Researcher: How does a binder grip a mostly helical surface where hydrophobic side chains lie among charges of both signs? That is the problem this site on the Antitoxin SocA-like Panacea domain-containing protein from Bacteroidales poses for a nanobody.

Target: MNKIFAFDYMLSLFEQWYKEEGKESMNFQNCSKLSVLKLLFLTAAPKREGARDLLDVFNNFHALPYGPVESDIYNAIQDNRLPSYIVTERSIIKKENVILPYRIEDYTQVKDAVNTLKEKNEHLILLNAFSLVEITHKWESWRQSITFARLMEMSSYKMTIESIRNDRNKYFE

Starting nanobody: QLQLVESGGGLVQAGGSMRLSCAASRNVDSSLMGWHRQAPGKQRELVAKIAWDLAIYADSVKGRFTISRDNTKNTVYLQMNSLKVEDTAVYYCAAHFPDRDYDYWGQGTQVTVSS

In silico complex, binder last:
């Protein structure tokens, strides 16, 4: 799976999920970059010990003060490299008349991961960015890496796939 | 509320050794622990900090001071060897938790190095 295409498809699934859970006055276009970056982490991480995950695809998470960030996806957002979306600090704009450069049937693992996350907490998609940040702050994998970053006076530090998979308490609320 | 209590300070001759202790009122295993000092008329400065088993030292104390911790006692230590008059200061223990934007501080313990 291509990382950027996997996230592009994931955003379409978040949009669908938002429509299912949201009230009429709520609009996915008002979601922030911070929110979808936190939802990416929660979607990619295993939902229980030994469960299947997307960490072989999303393999570049770093601990930052506002939680885990997949650095390649962050850069793709900043460079406007997503096929279907423009993601800004305060909004997500869906591009019109897109011919997808990928086949959805090659990305069924992304759909499965989003559905599993929805089963863990169907209301996650409606949480504000800071509530999502607070959830990700509970993960020991984030706490260990950000503490190391602060010890070494760095702005961030890599979260290993192993640390995320082996996190004893996986928080989705 | 976390409380940090320093002990072990006092008067020592130059060239001597001293060990400071910092007892935490609850678990600090996931925190960044540190020692800072403030000499009269100077700004508070970092002396040493520790996370897990990794430690970082100010250049002025490298090779002479060792920070360590005992997780079973919620206690952090500063072993100070080859003390100099310039090491005279109030020494403060600090704890930083990664999900907070502030530190916890002890009340300090006086270290006085005489020539």
């Amino acid at each position: 799976m291509n990382k950027i295409f996997a996230f592009d498809y994931m955003l379409s699934l978040f949009e669908q999920w938002y429509k299912e859970e949201g009230k009429e006055s709520m609009n996915f276009q008002n979601c922030s970059k911070l929110s979808v970056l936190k939802l990416l982490f929660l979607t990619a991480a295993p939902k229980r010990e030994g469960a299947r995950d997307l960490l072989d695809v999303f393999n570049n998470f770093h601990a930052l003060p506002y939680g885990p960030v997949e650095s390649d996806i962050y850069n793709a957002i900043q460079d406007n490299r997503l096929p279907s979306y423009i993601v800004t600090e305060r909004s997500i704009i869906k591009k019109e008349n897109v011919i997808l450069p990928y086949r959805i049937e090659d990305y069924t693992q992304v759909k499965d991961a989003v559905n599993t996350l929805k089963e863990k907490n169907e209301h996650l998609i409606l949480l504000n960015a800071f509530s999502l940040v607070e959830i990700t702050h509970k993960w020991e994998s984030w706490r260990q890496s950000i503490t190391f970053a602060r010890l070494m006076e760095m702005s961030s530090y890599k979260m290993t796939i192993e640390s995320i998979r082996n996190d004893r308490n996986k928080y989705f609320e | 509320q976390l409380q940090l209590v320093e002990s072990g300070g006092g008067l020592v001759q130059a060239g001597g050794s001293m060990r400071l202790s910092c007892a935490a009122s609850r678990n600090v295993d996931s925190s960044l622990m540190g020692w800072h000092r403030q000499a009269p008329g100077k700004q508070r400065e970092l002396v040493a900090k520790i996370a897990w088993d990794l430690a970082i030292y100010a250049d002025s104390v490298k090779g002479r001071f060792t920070i360590s911790r005992d997780n079973t006692k919620n206690t952090v230590y500063l072993q100070m060897n080859s003390l100099k008059v310039e090491d005279t200061a109030v020494y403060y223990c600090a704890a930083h938790f990664p999900d907070r934007d502030y530190d916890y501080w002890g009340q300090g313990t006086q270290v006085t190095v005489s020539s």

Modeller: Every structure and binding effect here is computed rather than measured. Numbering runs sequentially along each chain, without an antibody scheme.

Researcher: In the first trial, does p.Asp99Ala bind more tightly than the starting design?

Modeller: No, predicted binding is weaker. Asp99, in the binder's CDR3 loop, forms a salt bridge with target Arg143 and rests against His137 and Trp142. The variant has no reliable modelled placement, but losing that charge pair is a plausible cause.

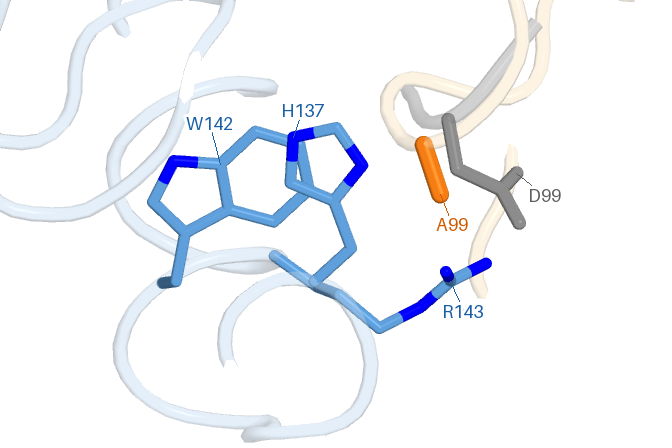
p.Asp99Ala overlaid on the earlier pose, with the old side chain gray, the new one orange, and target His137, Trp142 and Arg143 blue. Each close-up shows one of several predicted models, with close polar atoms joined by dashes; some don't hold up in repeat predictions, and the text doesn't count them.

Researcher: Would p.Trp52Tyr bind less well than the starting design?

Modeller: No, it is predicted to bind better, and becomes the current lead. In CDR2, tryptophan lies against target Gln144. Tyrosine keeps that contact, reaches Thr147 and Phe148, and hydrogen-bonds to Glu140, while binder Ala51 also meets Phe148. A smaller ring tipped with a hydroxyl seems to suit this partly polar patch.

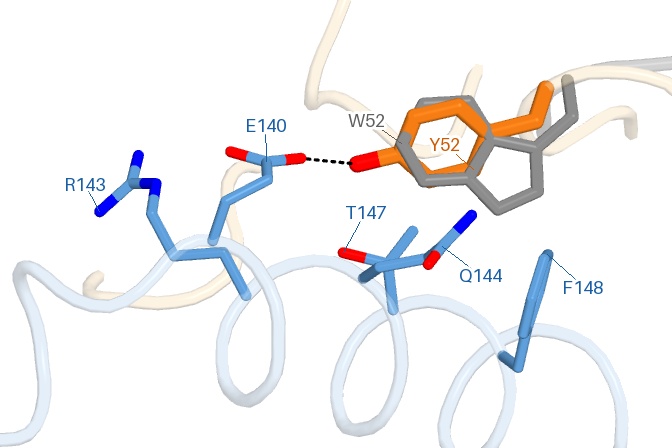
p.Trp52Tyr with target Glu140, Gln144, Thr147 and Phe148.

Researcher: Is p.Ile50Tyr predicted to strengthen or weaken binding?

Modeller: To weaken it greatly. Ile50 in CDR2 only grazes target Leu151, and the variant cannot be placed with confidence. So slight a contact does not explain the loss; perhaps the bulky ring disturbs the nanobody's own packing.

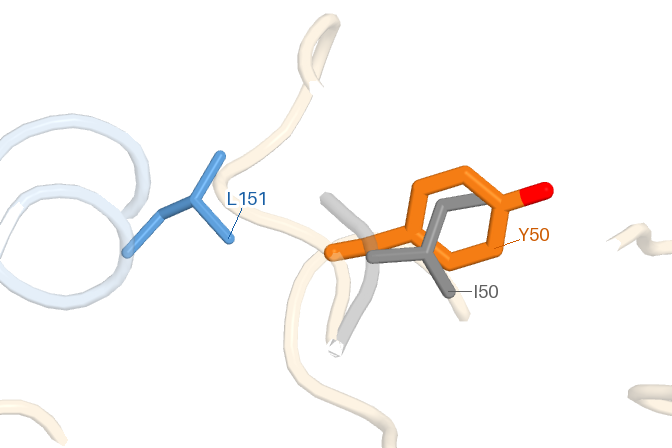
p.Ile50Tyr overlaid on the earlier pose, with target Leu151.

Researcher: How would binding shift with p.His96Gln?

Modeller: It is expected to strengthen greatly, and the mutation is carried forward. This CDR3 residue stays against target Arg150 but loses its hydrogen bond to it, while the backbone of binder Arg100 gains one. Replacing the ring with a flexible, neutral side chain may let the loop settle around Arg150.

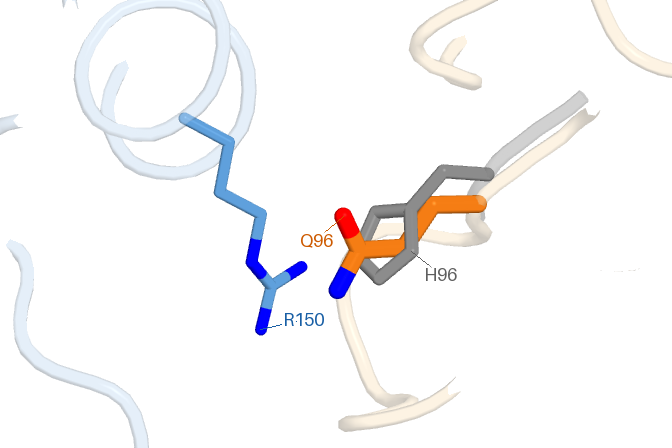
p.His96Gln with target Arg150.

Researcher: Consider p.Ala51Thr. Does it raise, lower or preserve binding?

Modeller: It sharply lowers predicted binding. Ala51 in CDR2 tucks its methyl group against target Phe148 and Leu151. No dependable pose emerges with threonine, whose branched, polar side chain may not fit that hydrophobic space.

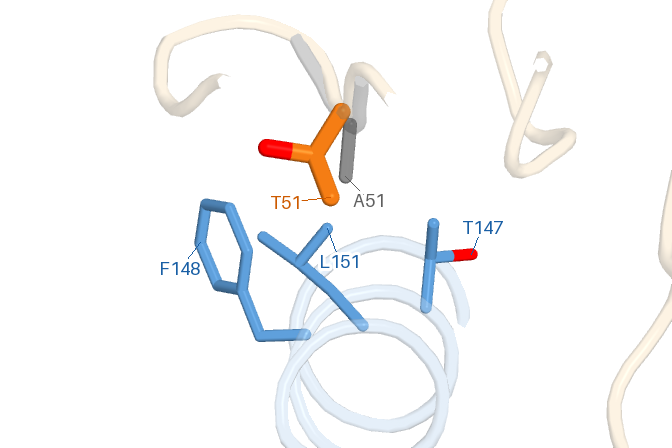
p.Ala51Thr overlaid on the earlier pose, with target Thr147, Phe148 and Leu151.

Researcher: What is the consequence of p.Phe97Glu?

Modeller: Enhanced predicted binding, so it joins the current lead. Both residues hydrogen-bond to target Arg150 through the CDR3 backbone, so the contacts do not explain the gain. Glutamate may suit an exposed position, or complement the target's arginines from a distance.

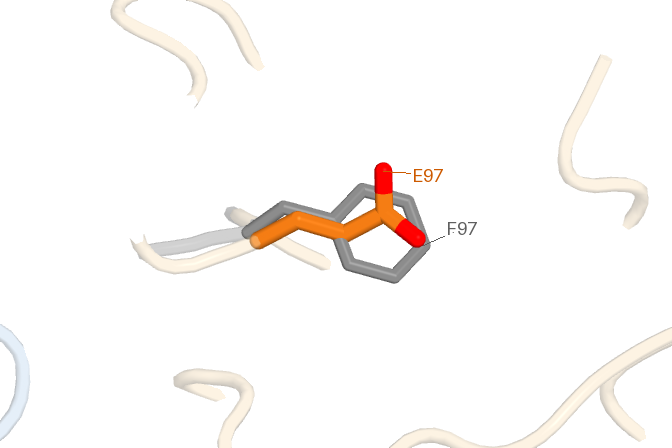
Close-up of p.Phe97Glu, with no target residue near enough to draw.

Researcher: Does p.Ser30Leu bind more tightly than the current lead?

Modeller: No, modelled binding is far weaker. Ser30 in CDR1 hydrogen-bonds to target Glu140. Leucine touches Glu140 and Arg143 and keeps the backbone bond to Thr147, but cannot replace the hydroxyl. Binder Tyr52 also loses its Glu140 bond and Thr147 contact, and binder Pro98 parts from Trp142, suggesting that the added bulk unsettles neighbouring loops.

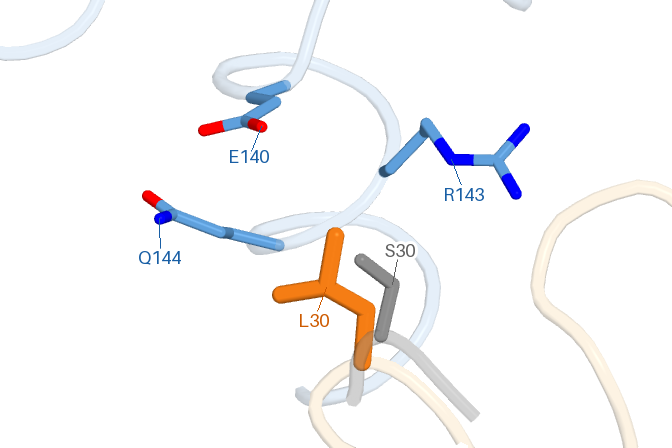
p.Ser30Leu with target Glu140, Arg143 and Gln144.

Researcher: Would p.Leu32Ile bind less well?

Modeller: Yes, far less well in the prediction. Leu32 in CDR1 sits against target Arg150 and Leu151. Isoleucine keeps both and adds Thr147, but binder Ala51, Gln96 and Pro98 lose their packing against Phe148, Arg150 and Trp142 respectively. Branching nearer the backbone may distort the wider fit.

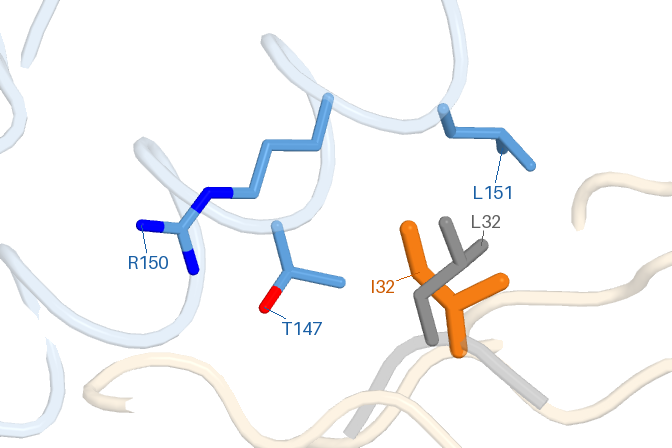
p.Leu32Ile with target Thr147, Arg150 and Leu151.

Researcher: Should p.Ile56Tyr strengthen or weaken binding?

Modeller: It is predicted to weaken it. Ile56 in CDR2 nestles against target Leu151, which tyrosine merely brushes. An aliphatic side chain probably follows the leucine's shape better than a flat ring.

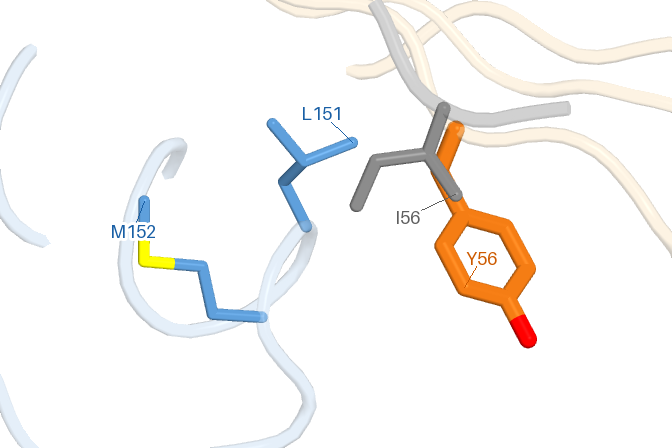
p.Ile56Tyr with target Leu151 and Met152.

Researcher: How would binding change if the nanobody took on p.Lys49Trp?

Modeller: It is expected to weaken severely. Lys49 in CDR2 lies along target Leu151, hydrogen-bonds to its backbone and forms a salt bridge with Glu153. Tryptophan retains only the packing, and the nanobody shifts. New contacts appear, including a backbone bond from binder Asp29 to target Arg168, but binder Ser30 loses its bonds to Glu140 and Thr147, and Leu32 leaves Arg150. The lysine's charged tip seems to anchor the orientation.

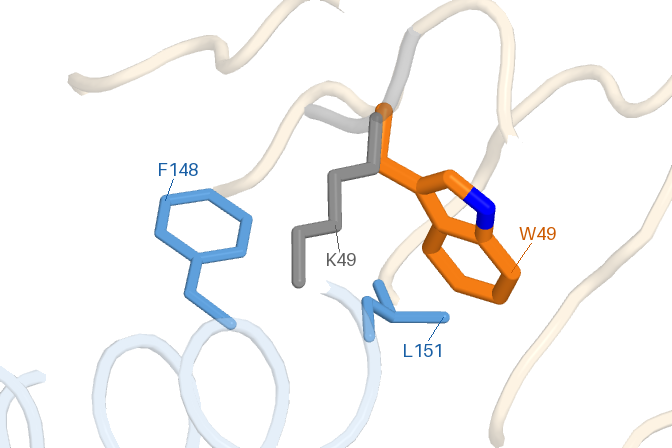
p.Lys49Trp with the old binder overlaid on the new pose, beside target Phe148 and Leu151.

Researcher: Take p.Gln96Ser. Does it raise, lower or preserve binding?

Modeller: It roughly preserves predicted binding, and the current lead keeps glutamine. Serine scarcely reaches target Arg150, so glutamine's packing there appears dispensable. Its advantage over histidine may lie mainly in removing the ring.

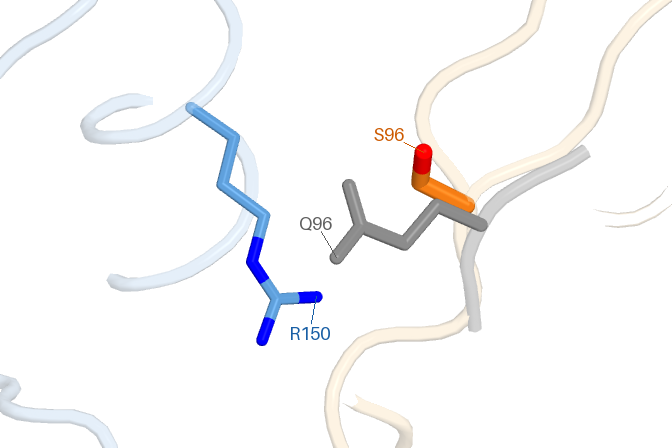
p.Gln96Ser with target Arg150.

Researcher: Summarise the effect of p.Arg100Asn.

Modeller: Essentially unaltered predicted binding, so arginine stays. This CDR3 position hydrogen-bonds to target Arg150 through its backbone, which asparagine does too.

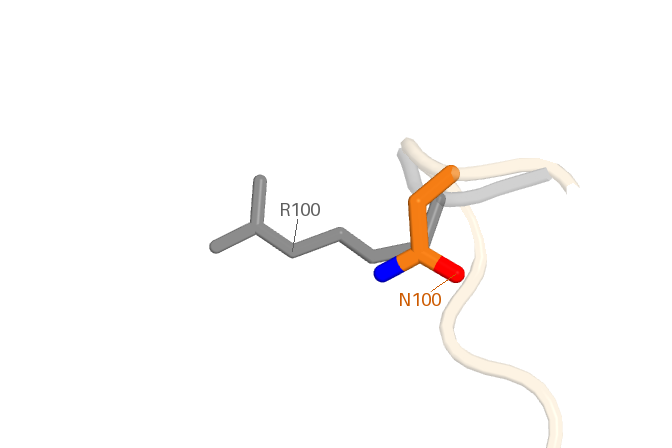
Close-up of p.Arg100Asn, with no target residue near enough to draw.

Researcher: Does p.Arg100Ser bind more tightly than the current lead?

Modeller: No, computed binding is about the same, and the mutation is not kept. Serine loses the backbone bond and only skims target Arg150, while binder Ala51 gains contact with Thr147. Either these changes offset each other or that bond contributes little.

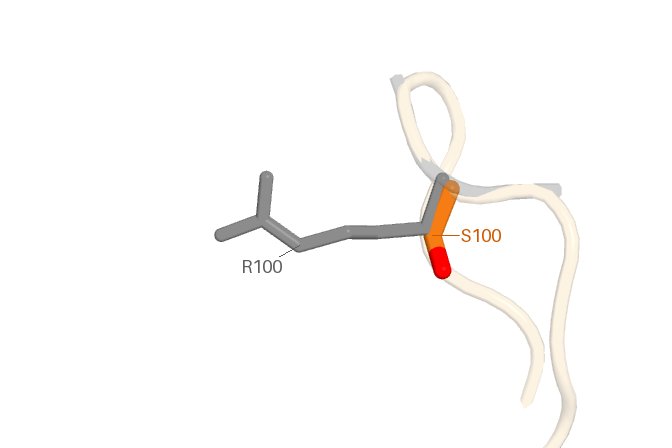
Close-up of p.Arg100Ser, with no target residue near enough to draw.

Researcher: Would p.Pro98Trp bind less well?

Modeller: Yes, it is predicted to bind much less well. Pro98 in CDR3 fits against target Trp142 and Arg143, with its backbone hydrogen-bonded to Arg150. The variant's placement is uncertain. Tryptophan may be too large, and it removes the backbone constraint that probably shapes this loop.

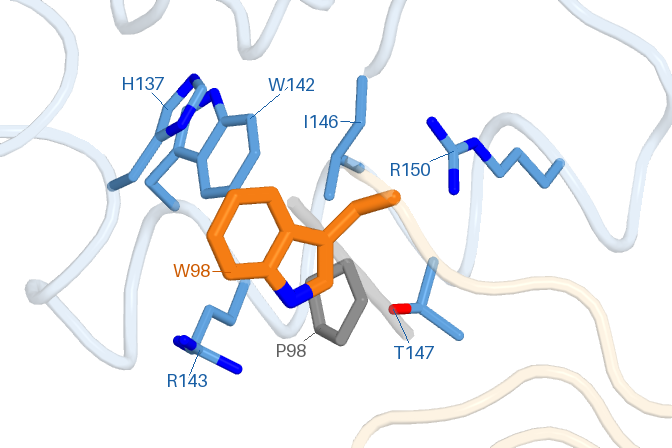
p.Pro98Trp with target Trp142, Arg143, Ile146 and Arg150.

Researcher: Is p.Leu32Asp predicted to strengthen or weaken binding?

Modeller: To weaken it greatly, with no trustworthy pose. Leucine offers a nonpolar surface to target Arg150 and Leu151. Aspartate could in principle pair with the arginine, but burying a charge beside Leu151 probably costs more. Together with the isoleucine trial, this suggests that both shape and hydrophobicity matter.

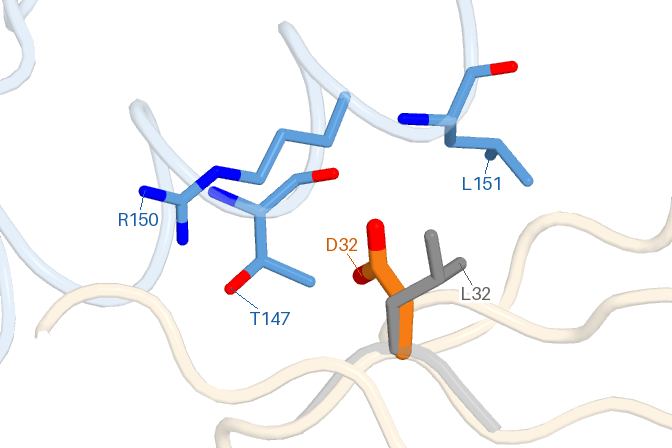
p.Leu32Asp overlaid on the earlier pose, with target Thr147, Arg150 and Leu151.

Researcher: How would binding shift with p.Gln96Asp?

Modeller: It is expected to weaken. Aspartate exchanges glutamine's packing against target Arg150 for a salt bridge, and binder Arg100 loses its backbone bond there. That bond also disappears with p.Arg100Ser at no predicted cost, so it is an incomplete explanation. The salt bridge may not repay the cost of stripping water from the carboxylate.

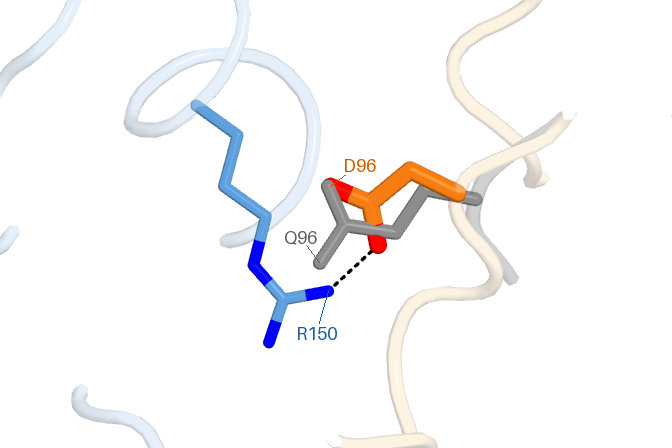
p.Gln96Asp with target Arg150.

Researcher: Consider p.Ile56Leu. Does it raise, lower or preserve binding?

Modeller: It preserves modelled binding, and isoleucine stays. Both isomers rest against target Leu151, so this position seems more tolerant of altered branching than binder position 32.

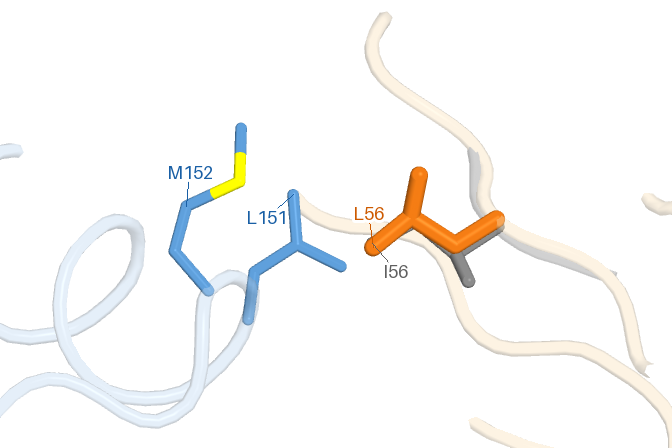
p.Ile56Leu with target Leu151 and Met152.

Researcher: What does p.Asp99Leu do to binding?

Modeller: Predicted binding is greatly reduced, and no convincing bound arrangement emerges. Leucine is close to aspartate in size but cannot form the salt bridge with target Arg143. As with alanine, the missing charge is a likely cause, and nonpolar bulk near target His137 and Trp142 appears to be no substitute.

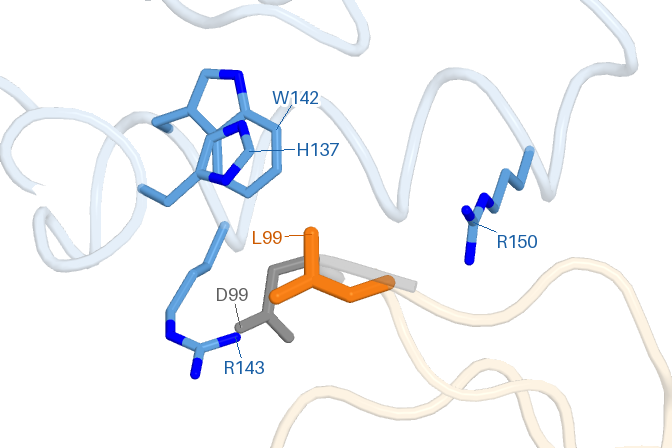
p.Asp99Leu with target His137, Trp142, Arg143 and Arg150.

Researcher: Which design ranks highest overall?

Modeller: The one carrying p.Trp52Tyr + p.His96Gln + p.Phe97Glu. It has a confidently modelled interface and is predicted to bind far better than the start.

Final nanobody: QLQLVESGGGLVQAGGSMRLSCAASRNVDSSLMGWHRQAPGKQRELVAKIAYDLAIYADSVKGRFTISRDNTKNTVYLQMNSLKVEDTAVYYCAAQEPDRDYDYWGQGTQVTVSS

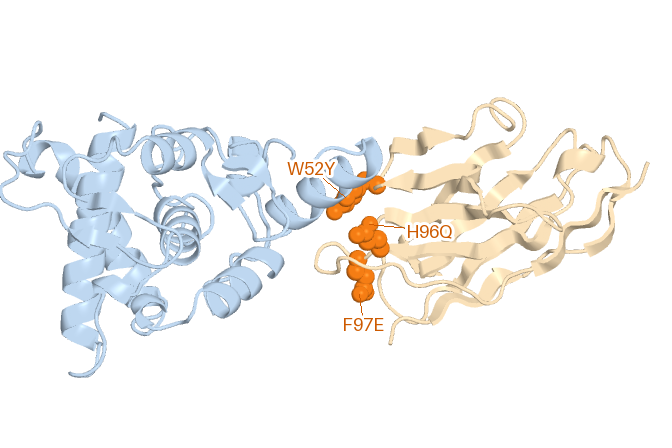
The whole final complex, with the target pale blue, the binder pale orange and the side chains that differ from the start as orange spheres.

Researcher: What does this target want from a binder?

Modeller: The predictions favor closely fitted nonpolar side chains around target Phe148 and Leu151: leucine at binder position 32, a small alanine at 51, and isoleucine or leucine at 56. Binder Leu54 also covers this patch, though no trial varies it.

Around that patch, they favor matched polar partners: binder Lys49 for target Glu153, binder Asp99 for target Arg143, and the hydroxyls of binder Ser30 and Tyr52 for target Glu140. Target Arg150 is met largely by the CDR3 backbone, with proline preferred at 98, neutral glutamine or serine at 96, and glutamate over phenylalanine at 97. Position 100 accepts arginine, asparagine or serine.

They argue against added bulk at binder positions 30, 50, 51 and 98, tyrosine at 56, isoleucine or aspartate at 32, histidine or aspartate at 96, and removing the charge at 49 or 99.